The target is a bacterial 2Fe-2S ferredoxin-type domain-containing protein.

Target sequence: MVLEEKEDIFRIVVQPYTASFDCGPNETLLQGSRRCGLTLFNNCQQGECGKCKVRIREGRVRLGSFMPSALSFEDLQADHTLACRSFPLSNLEIVAELTGWPEERHYSRPEENSSSNS

Starting minibinder sequence: SSAESRRFLRRIVRRIREIVAEAPEDLRKIADELDEVLEDEDLSDDELMNKFLSVLGRLYDTAKKHGNEKLAMEFMEFAIPIYNFFRAR

A model of the two together, with the target as the first chain:
Amino acid sequence: MVLEEKEDIFRIVVQPYTASFDCGPNETLLQGSRRCGLTLFNNCQQGECGKCKVRIREGRVRLGSFMPSALSFEDLQADHTLACRSFPLSNLEIVAELTGWPEERHYSRPEENSSSNS
Amino acid sequence: SSAESRRFLRRIVRRIREIVAEAPEDLRKIADELDEVLEDEDLSDDELMNKFLSVLGRLYDTAKKHGNEKLAMEFMEFAIPIYNFFRAR
Repeated sequence: MVLEEKEDIFRIVVQPYTASFDCGPNETLLQGSRRCGLTLFNNCQQGECGKCKVRIREGRVRLGSFMPSALSFEDLQADHTLACRSFPLSNLEIVAELTGWPEERHYSRPEENSSSNS
Repeated sequence: SSAESRRFLRRIVRRIREIVAEAPEDLRKIADELDEVLEDEDLSDDELMNKFLSVLGRLYDTAKKHGNEKLAMEFMEFAIPIYNFFRAR
């Protein structure tokens, strides 16, 4: 039996859609969105194309490697980041594009709540 | 701003000075601006970060104008630890 501490899970609110998804601190925002079925707009997923650029309105992220052509130094100063290269450090509110128009709700991973609601 | 923030940034400046030591004059002059930023003791942590990122952007662009992609990427790579130091705390 392996006893592991539960990871923090953050709530990521996506404007203007009024939808949200769960994302852990050790996965990128893009990874969390995909896992929860609320996929942020993307293409290369390597920090090179800029298609996953989002603006942080509230909260903090840890930034990984990127290309300045995809996320400029000016973008960083204006609180933009790349969803494919950023890890949440808190609950977030972001302005972002999704791959479709979502329902207004919270999206969560299927295993996150394995108990029956009663 | 905190003393820890300025201590961290001085280490960044030292590394950048090593990188630009043999670089063209325009790059060395832009790098000197980082020392000027640190001399302004009235700057907040946010102002320190933003001014460093601004100067790094100019170093990046200038290295690109010289056709030195490797050097440009070295300047870009400093943006990551700087951003994380100031925004991940």

All structures and binding outcomes here are computed predictions, not measurements.

The first mutant changes the binder by L56M, Y60E and I80P, and predicted binding is essentially unchanged. M56 and E60 both still meet target F73, but E60 gives up target P68, and P80 keeps target F66 while losing G64 and S65. Binder L53 gains contact with target F73, which may offset the losses. The starting design remains the current lead.

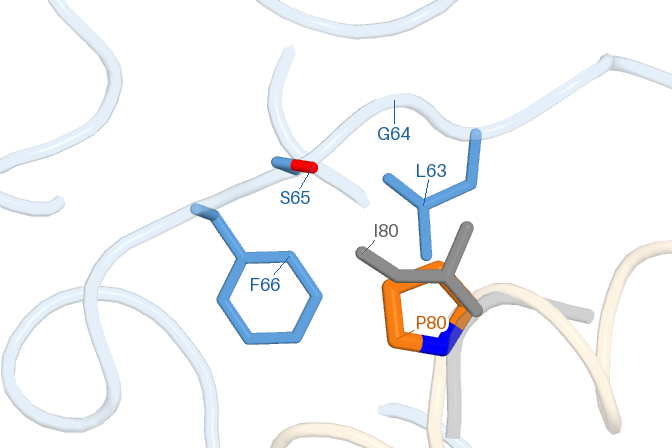
I80P beside target L63, G64, S65 and F66, with the old side chain gray, the new one orange and target residues blue. Here and below, any dashes link polar atoms that lie close in one sampled model; the description keeps to bonds found in a majority of the models.

With S54R, M76G and R87L, predicted binding is greatly reduced, and no reliable complex emerges. Binder M76, on helix 4, normally lies against target F66, P68 and F73, whereas binder S54 and R87 only graze the surface. Stripping a hydrophobic side chain from that nonpolar patch is the likeliest cause, though it is not tested alone.

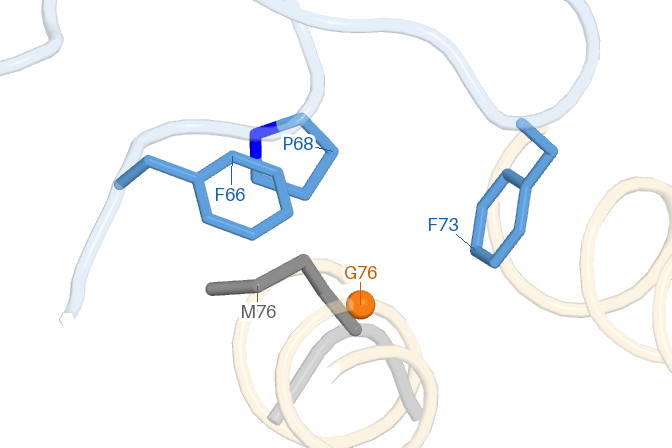
M76G with target F66, P68 and F73.

L53H with R89E sharply reduces predicted binding, leaving the binder's placement uncertain. In the lead, L53 on helix 3 rests on target L76 and Q77, while binder R89 hardly reaches target R60. A polar histidine ring is probably a poor substitute in a leucine-to-leucine contact.

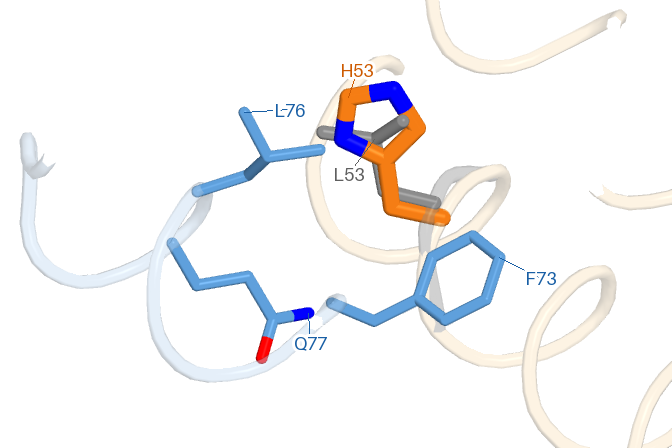
L53H with target F73, L76 and Q77.

Next come I80Y and N84M, and predicted binding is greatly reduced. Binder I80 normally covers target G64, S65 and F66, and binder N84 hydrogen-bonds to the backbone of target L63. Tyrosine may crowd the first site, and a methionine side chain cannot replace the amide's bond, but there is no dependable complex to inspect.

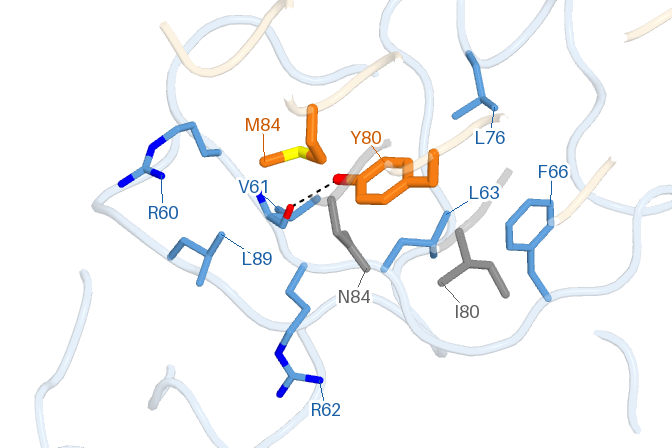
I80Y and N84M near target V61, R62, L63 and F66.

Pairing S54H with M73L reduces predicted binding. H54 only brushes target Q77, as serine does. Binder M73 reaches target M67, but the shorter, branched leucine makes no lasting contact, so lost reach is a plausible explanation.

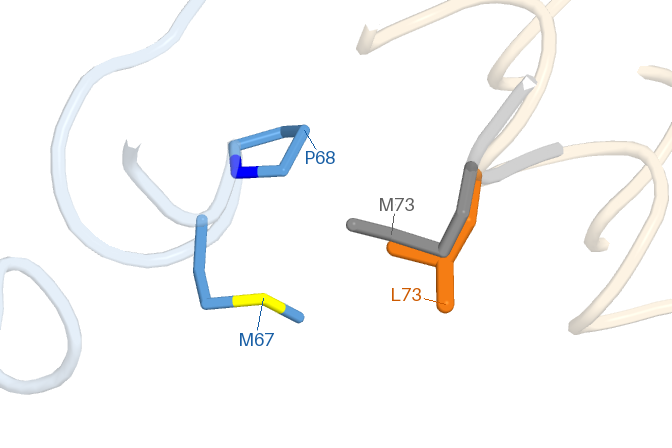
M73L with target M67 and P68.

For L56V with I80L, predicted binding is reduced. V56 stays on target F73, but L80 shifts toward target L63 and leaves S65 and F66. Binder M73 also parts from target M67. A new backbone hydrogen bond between binder R89 and target R60 apparently does not make up for the lost packing.

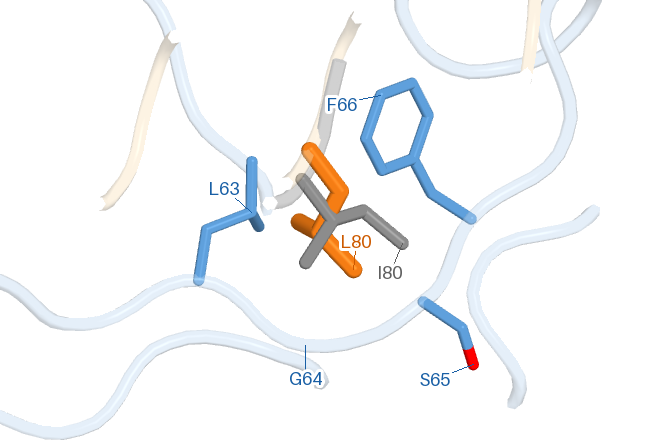
I80L with target L63, G64, S65 and F66.

The mutant carrying I16V, I80V and Y83W improves predicted binding. W83 keeps tyrosine's contacts with target V61, L63 and L76 and extends to D79, while V80 spans target L63 and F66. Binder L53 picks up target F73, although binder M73 leaves target M67. Since V16 lies outside the interface, the gain probably comes from the larger ring, the compact valine or both fitting this hydrophobic surface. All three changes pass into the current lead.

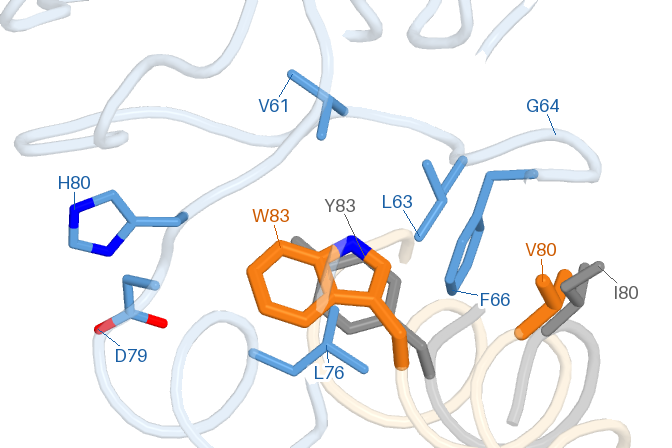
Y83W and I80V near target V61, L63, F66, L76 and D79.

E69D and R89Q leave predicted binding about unchanged, and neither is kept. Binder position 69 makes no regular contact with either acidic residue. Q89 loses the backbone hydrogen bond to target R60, suggesting that this bond at the binder's tip contributes little.

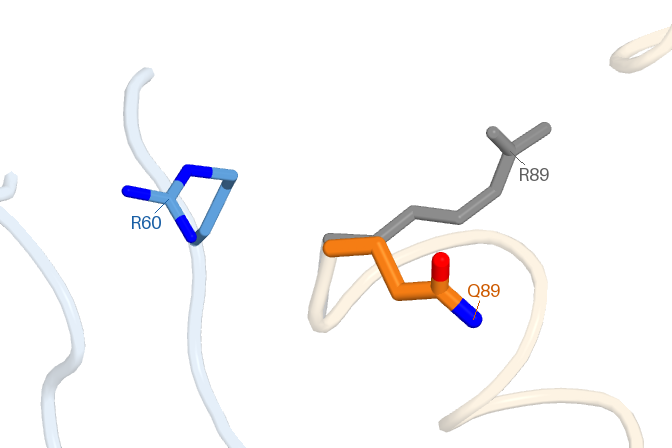
R89Q with target R60.

When R17K accompanies A79G, predicted binding is reduced. Binder position 17 is off the interface before and after. Binder A79 sets its methyl group against target F73, whereas glycine only skims F73 and L76. That lost packing might matter in this combination, but the effects of the two changes cannot be separated.

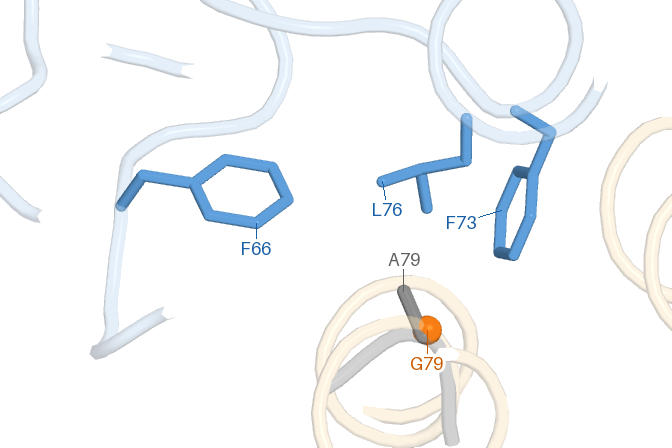
A79G with target F66, F73 and L76.

Combining L53I, G57F and M76Y greatly reduces predicted binding, and the model finds no convincing arrangement. In the lead, all three binder positions border target F73, with L53 and M76 pressed against it. Adding aromatic rings and moving the branch point at position 53 may overfill the space around it.

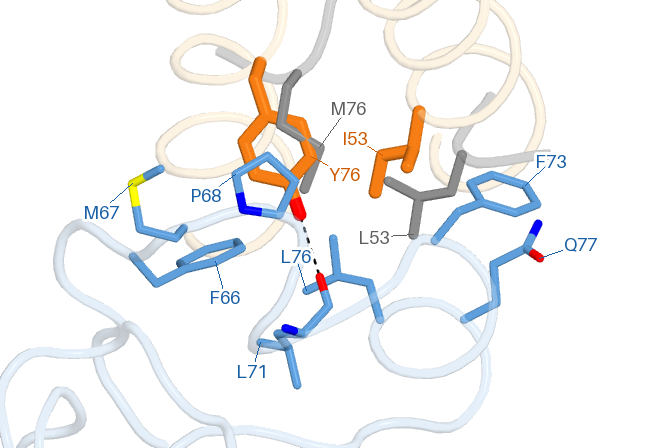
M76Y and L53I near target F66, P68, F73, L76 and Q77.

A79G is now paired with P81E, and predicted binding is improved. G79 again makes only glancing contact, and binder position 81 stays off the target. However, binder W83 gains a hydrogen bond to the backbone of target L76 and contact with T81, and binder R87 forms a backbone-to-backbone hydrogen bond with target V61. Proline disrupts helical hydrogen bonding, so its removal may let helix 4 settle more favorably. Given the result of A79G with R17K, P81E is the likelier source of the gain. Both changes join the current lead.

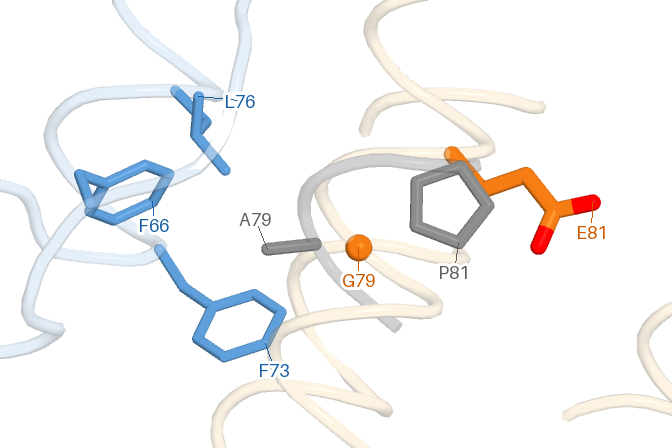
A79G and P81E with target F66, F73 and L76.

With L53F, N84T and R87H, predicted binding is severely reduced, and the binder cannot be placed with confidence. Each change threatens an existing interaction. Phenylalanine may be too bulky beside target F73 and L76, threonine may not reach the backbone of target L63, and mostly neutral histidine is unlikely to preserve the salt bridge from binder R87 to target D79.

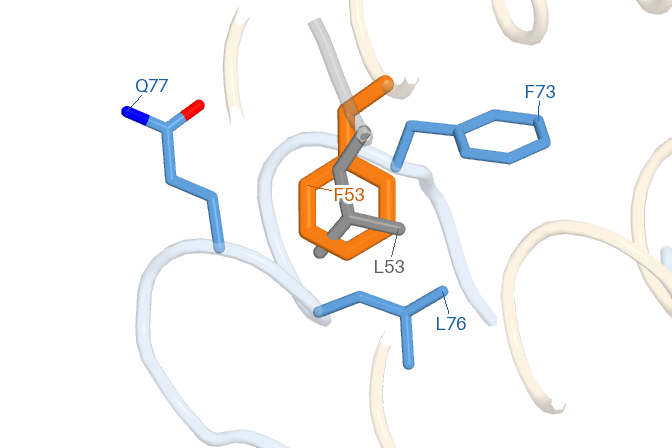
L53F with target F73, L76 and Q77.

N84L plus A88G greatly reduces predicted binding. Leucine resembles asparagine in size but lacks its amide, and the hydrogen bond to target L63 disappears. Binder W83 loses target L63 and T81, and binder R87 loses its backbone bond to target V61. Binder A88 has little contact to give up, which points toward N84L, although glycine could also loosen the helix end.

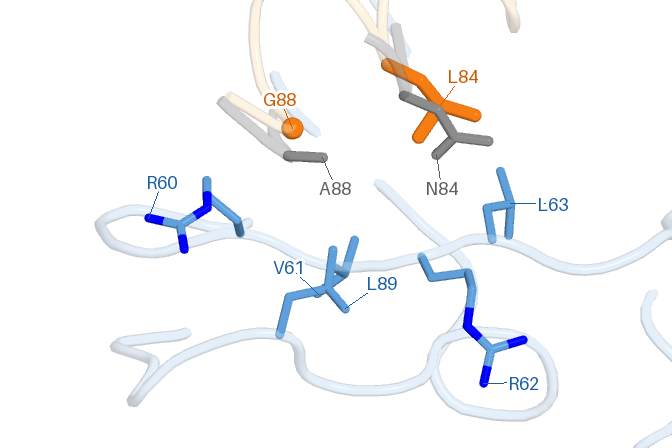
N84L and A88G near target R60, V61, R62 and L63.

In the mutant with N50T and M76I, predicted binding is strongly reduced. T50 still touches target Q77, but without the backbone hydrogen bond. I76 retains target F66 and P68 yet misses F73, and binder M73, W83 and R87 also lose contacts. Methionine's long, flexible chain seems better able to span this patch than branched isoleucine.

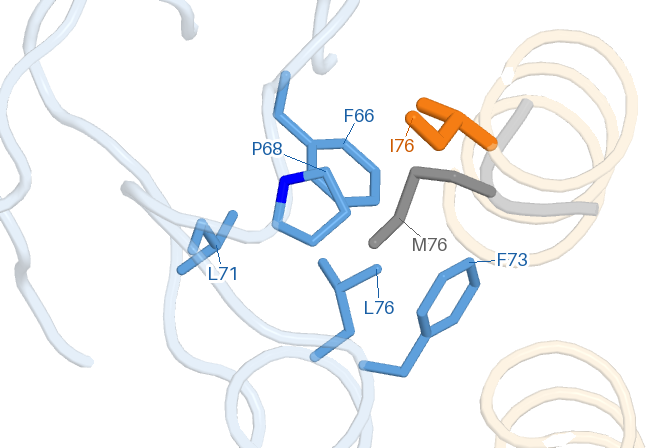
M76I near target F66, P68 and F73.

S54D and W83F together reduce predicted binding. Binder position 54 remains at the fringe of target Q77. F83 holds target L63 and L76 but loses V61, D79 and T81, along with tryptophan's hydrogen bonds. Both the breadth of the indole ring and its NH donor therefore appear useful.

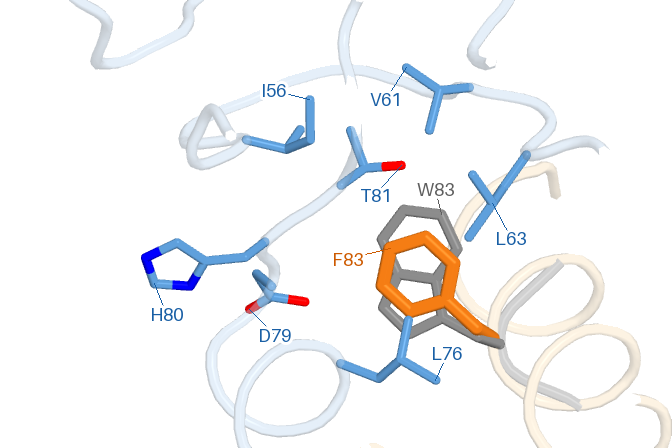
W83F near target V61, L63, L76, D79 and T81.

After L56F and A88L, predicted binding is greatly reduced. F56 still meets target F73, and L88 now leans on target R60. Elsewhere, binder L53 loses target F73, binder M76 loses target P68, and binder W83 loses target L63. The larger side chains may push the helices out of position, so that new contacts come at the expense of central ones.

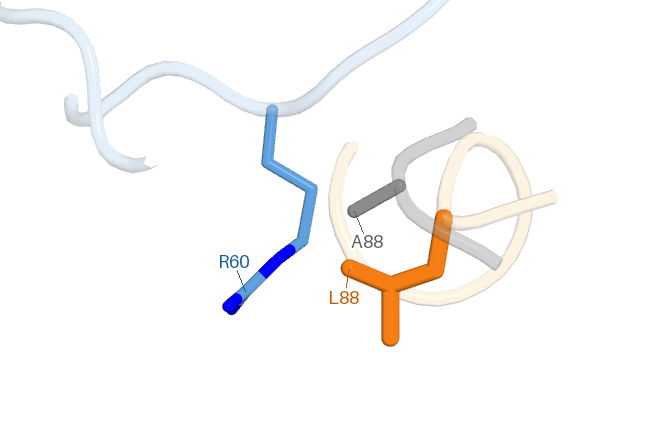
A88L beside target R60, with the old binder overlaid on the new pose.

The combination of N50S, L53Q and W83H sharply reduces predicted binding and yields no trustworthy complex. The lead relies on L53 to cover target F73 and L76, and on W83 to cover target V61, L63 and L76. Making both more polar probably removes much of the hydrophobic burial, while the part played by N50S is unclear.

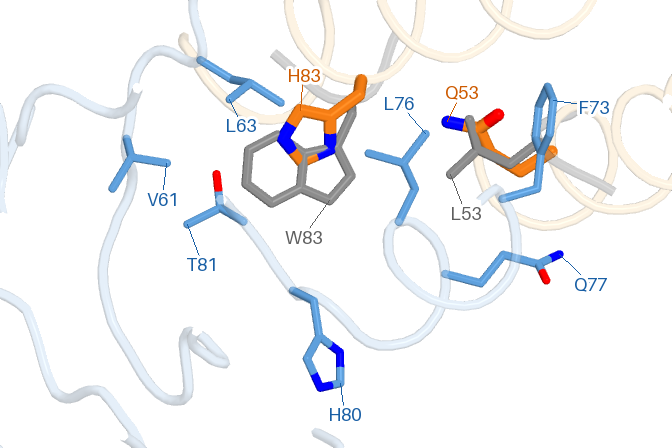
W83H and L53Q near target V61, L63, F73, L76 and Q77.

For L53N with F75Y, predicted binding is greatly reduced. Binder position 75 only grazes target F73 with either ring. N53, however, nearly lets go of target F73, L76 and Q77, suggesting that a small polar amide cannot do leucine's job here.

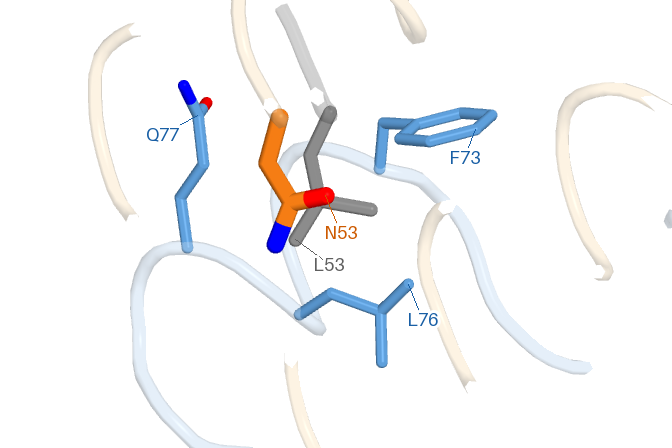
L53N with target F73, L76 and Q77.

Introducing N50V, G57M and W83F reduces predicted binding. V50 preserves the backbone hydrogen bond to target Q77, M57 adds packing against target F73 and E74, and binder S54 gains a hydrogen bond to target Q77. F83 again lacks tryptophan's reach and hydrogen bonds, a loss that seems to outweigh these additions.

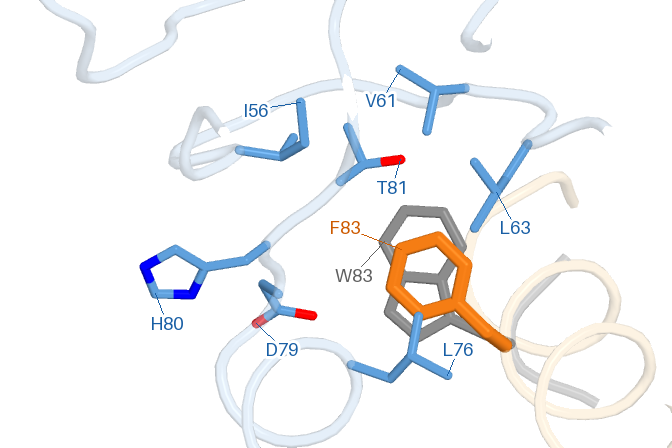
W83F with target V61, L63, L76, D79 and T81.

The best design overall carries I16V, A79G, I80V, P81E and Y83W. Its predicted binding is greatly improved over the start, and its interface is modelled with confidence.

Final sequence: SSAESRRFLRRIVRRVREIVAEAPEDLRKIADELDEVLEDEDLSDDELMNKFLSVLGRLYDTAKKHGNEKLAMEFMEFGVEIWNFFRAR

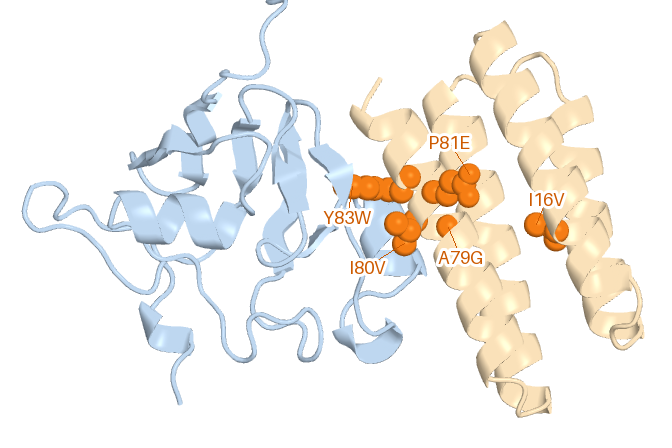
The final complex, with the target pale blue, the binder pale orange and side chains that differ from the start as orange spheres.

Against this target, the predictions favor closely fitted hydrophobic side chains on binder helices 3 and 4, supported by well-placed polar groups. Around target F66, P68, F73 and L76, they favor leucine at binder position 53 and flexible methionine at 76, backed by binder L56, Y60 and M73. Along target V61 to L63 and nearby D79, they favor compact valine at binder position 80, tryptophan at 83 for broad packing and hydrogen bonding, asparagine at 84 to bond to the target backbone, and arginine at 87 for the salt bridge. Binder position 50 adds a backbone hydrogen bond with target Q77, and helix 4 appears to sit better without proline at 81.

The predictions disfavor polar or differently shaped residues at binder position 53, tiny, branched or aromatic replacements at 76, smaller rings at 83, loss of the amide at 84, and added bulk at 56 and 88 together. Because every mutant combines changes, these preferences for individual positions remain inferences.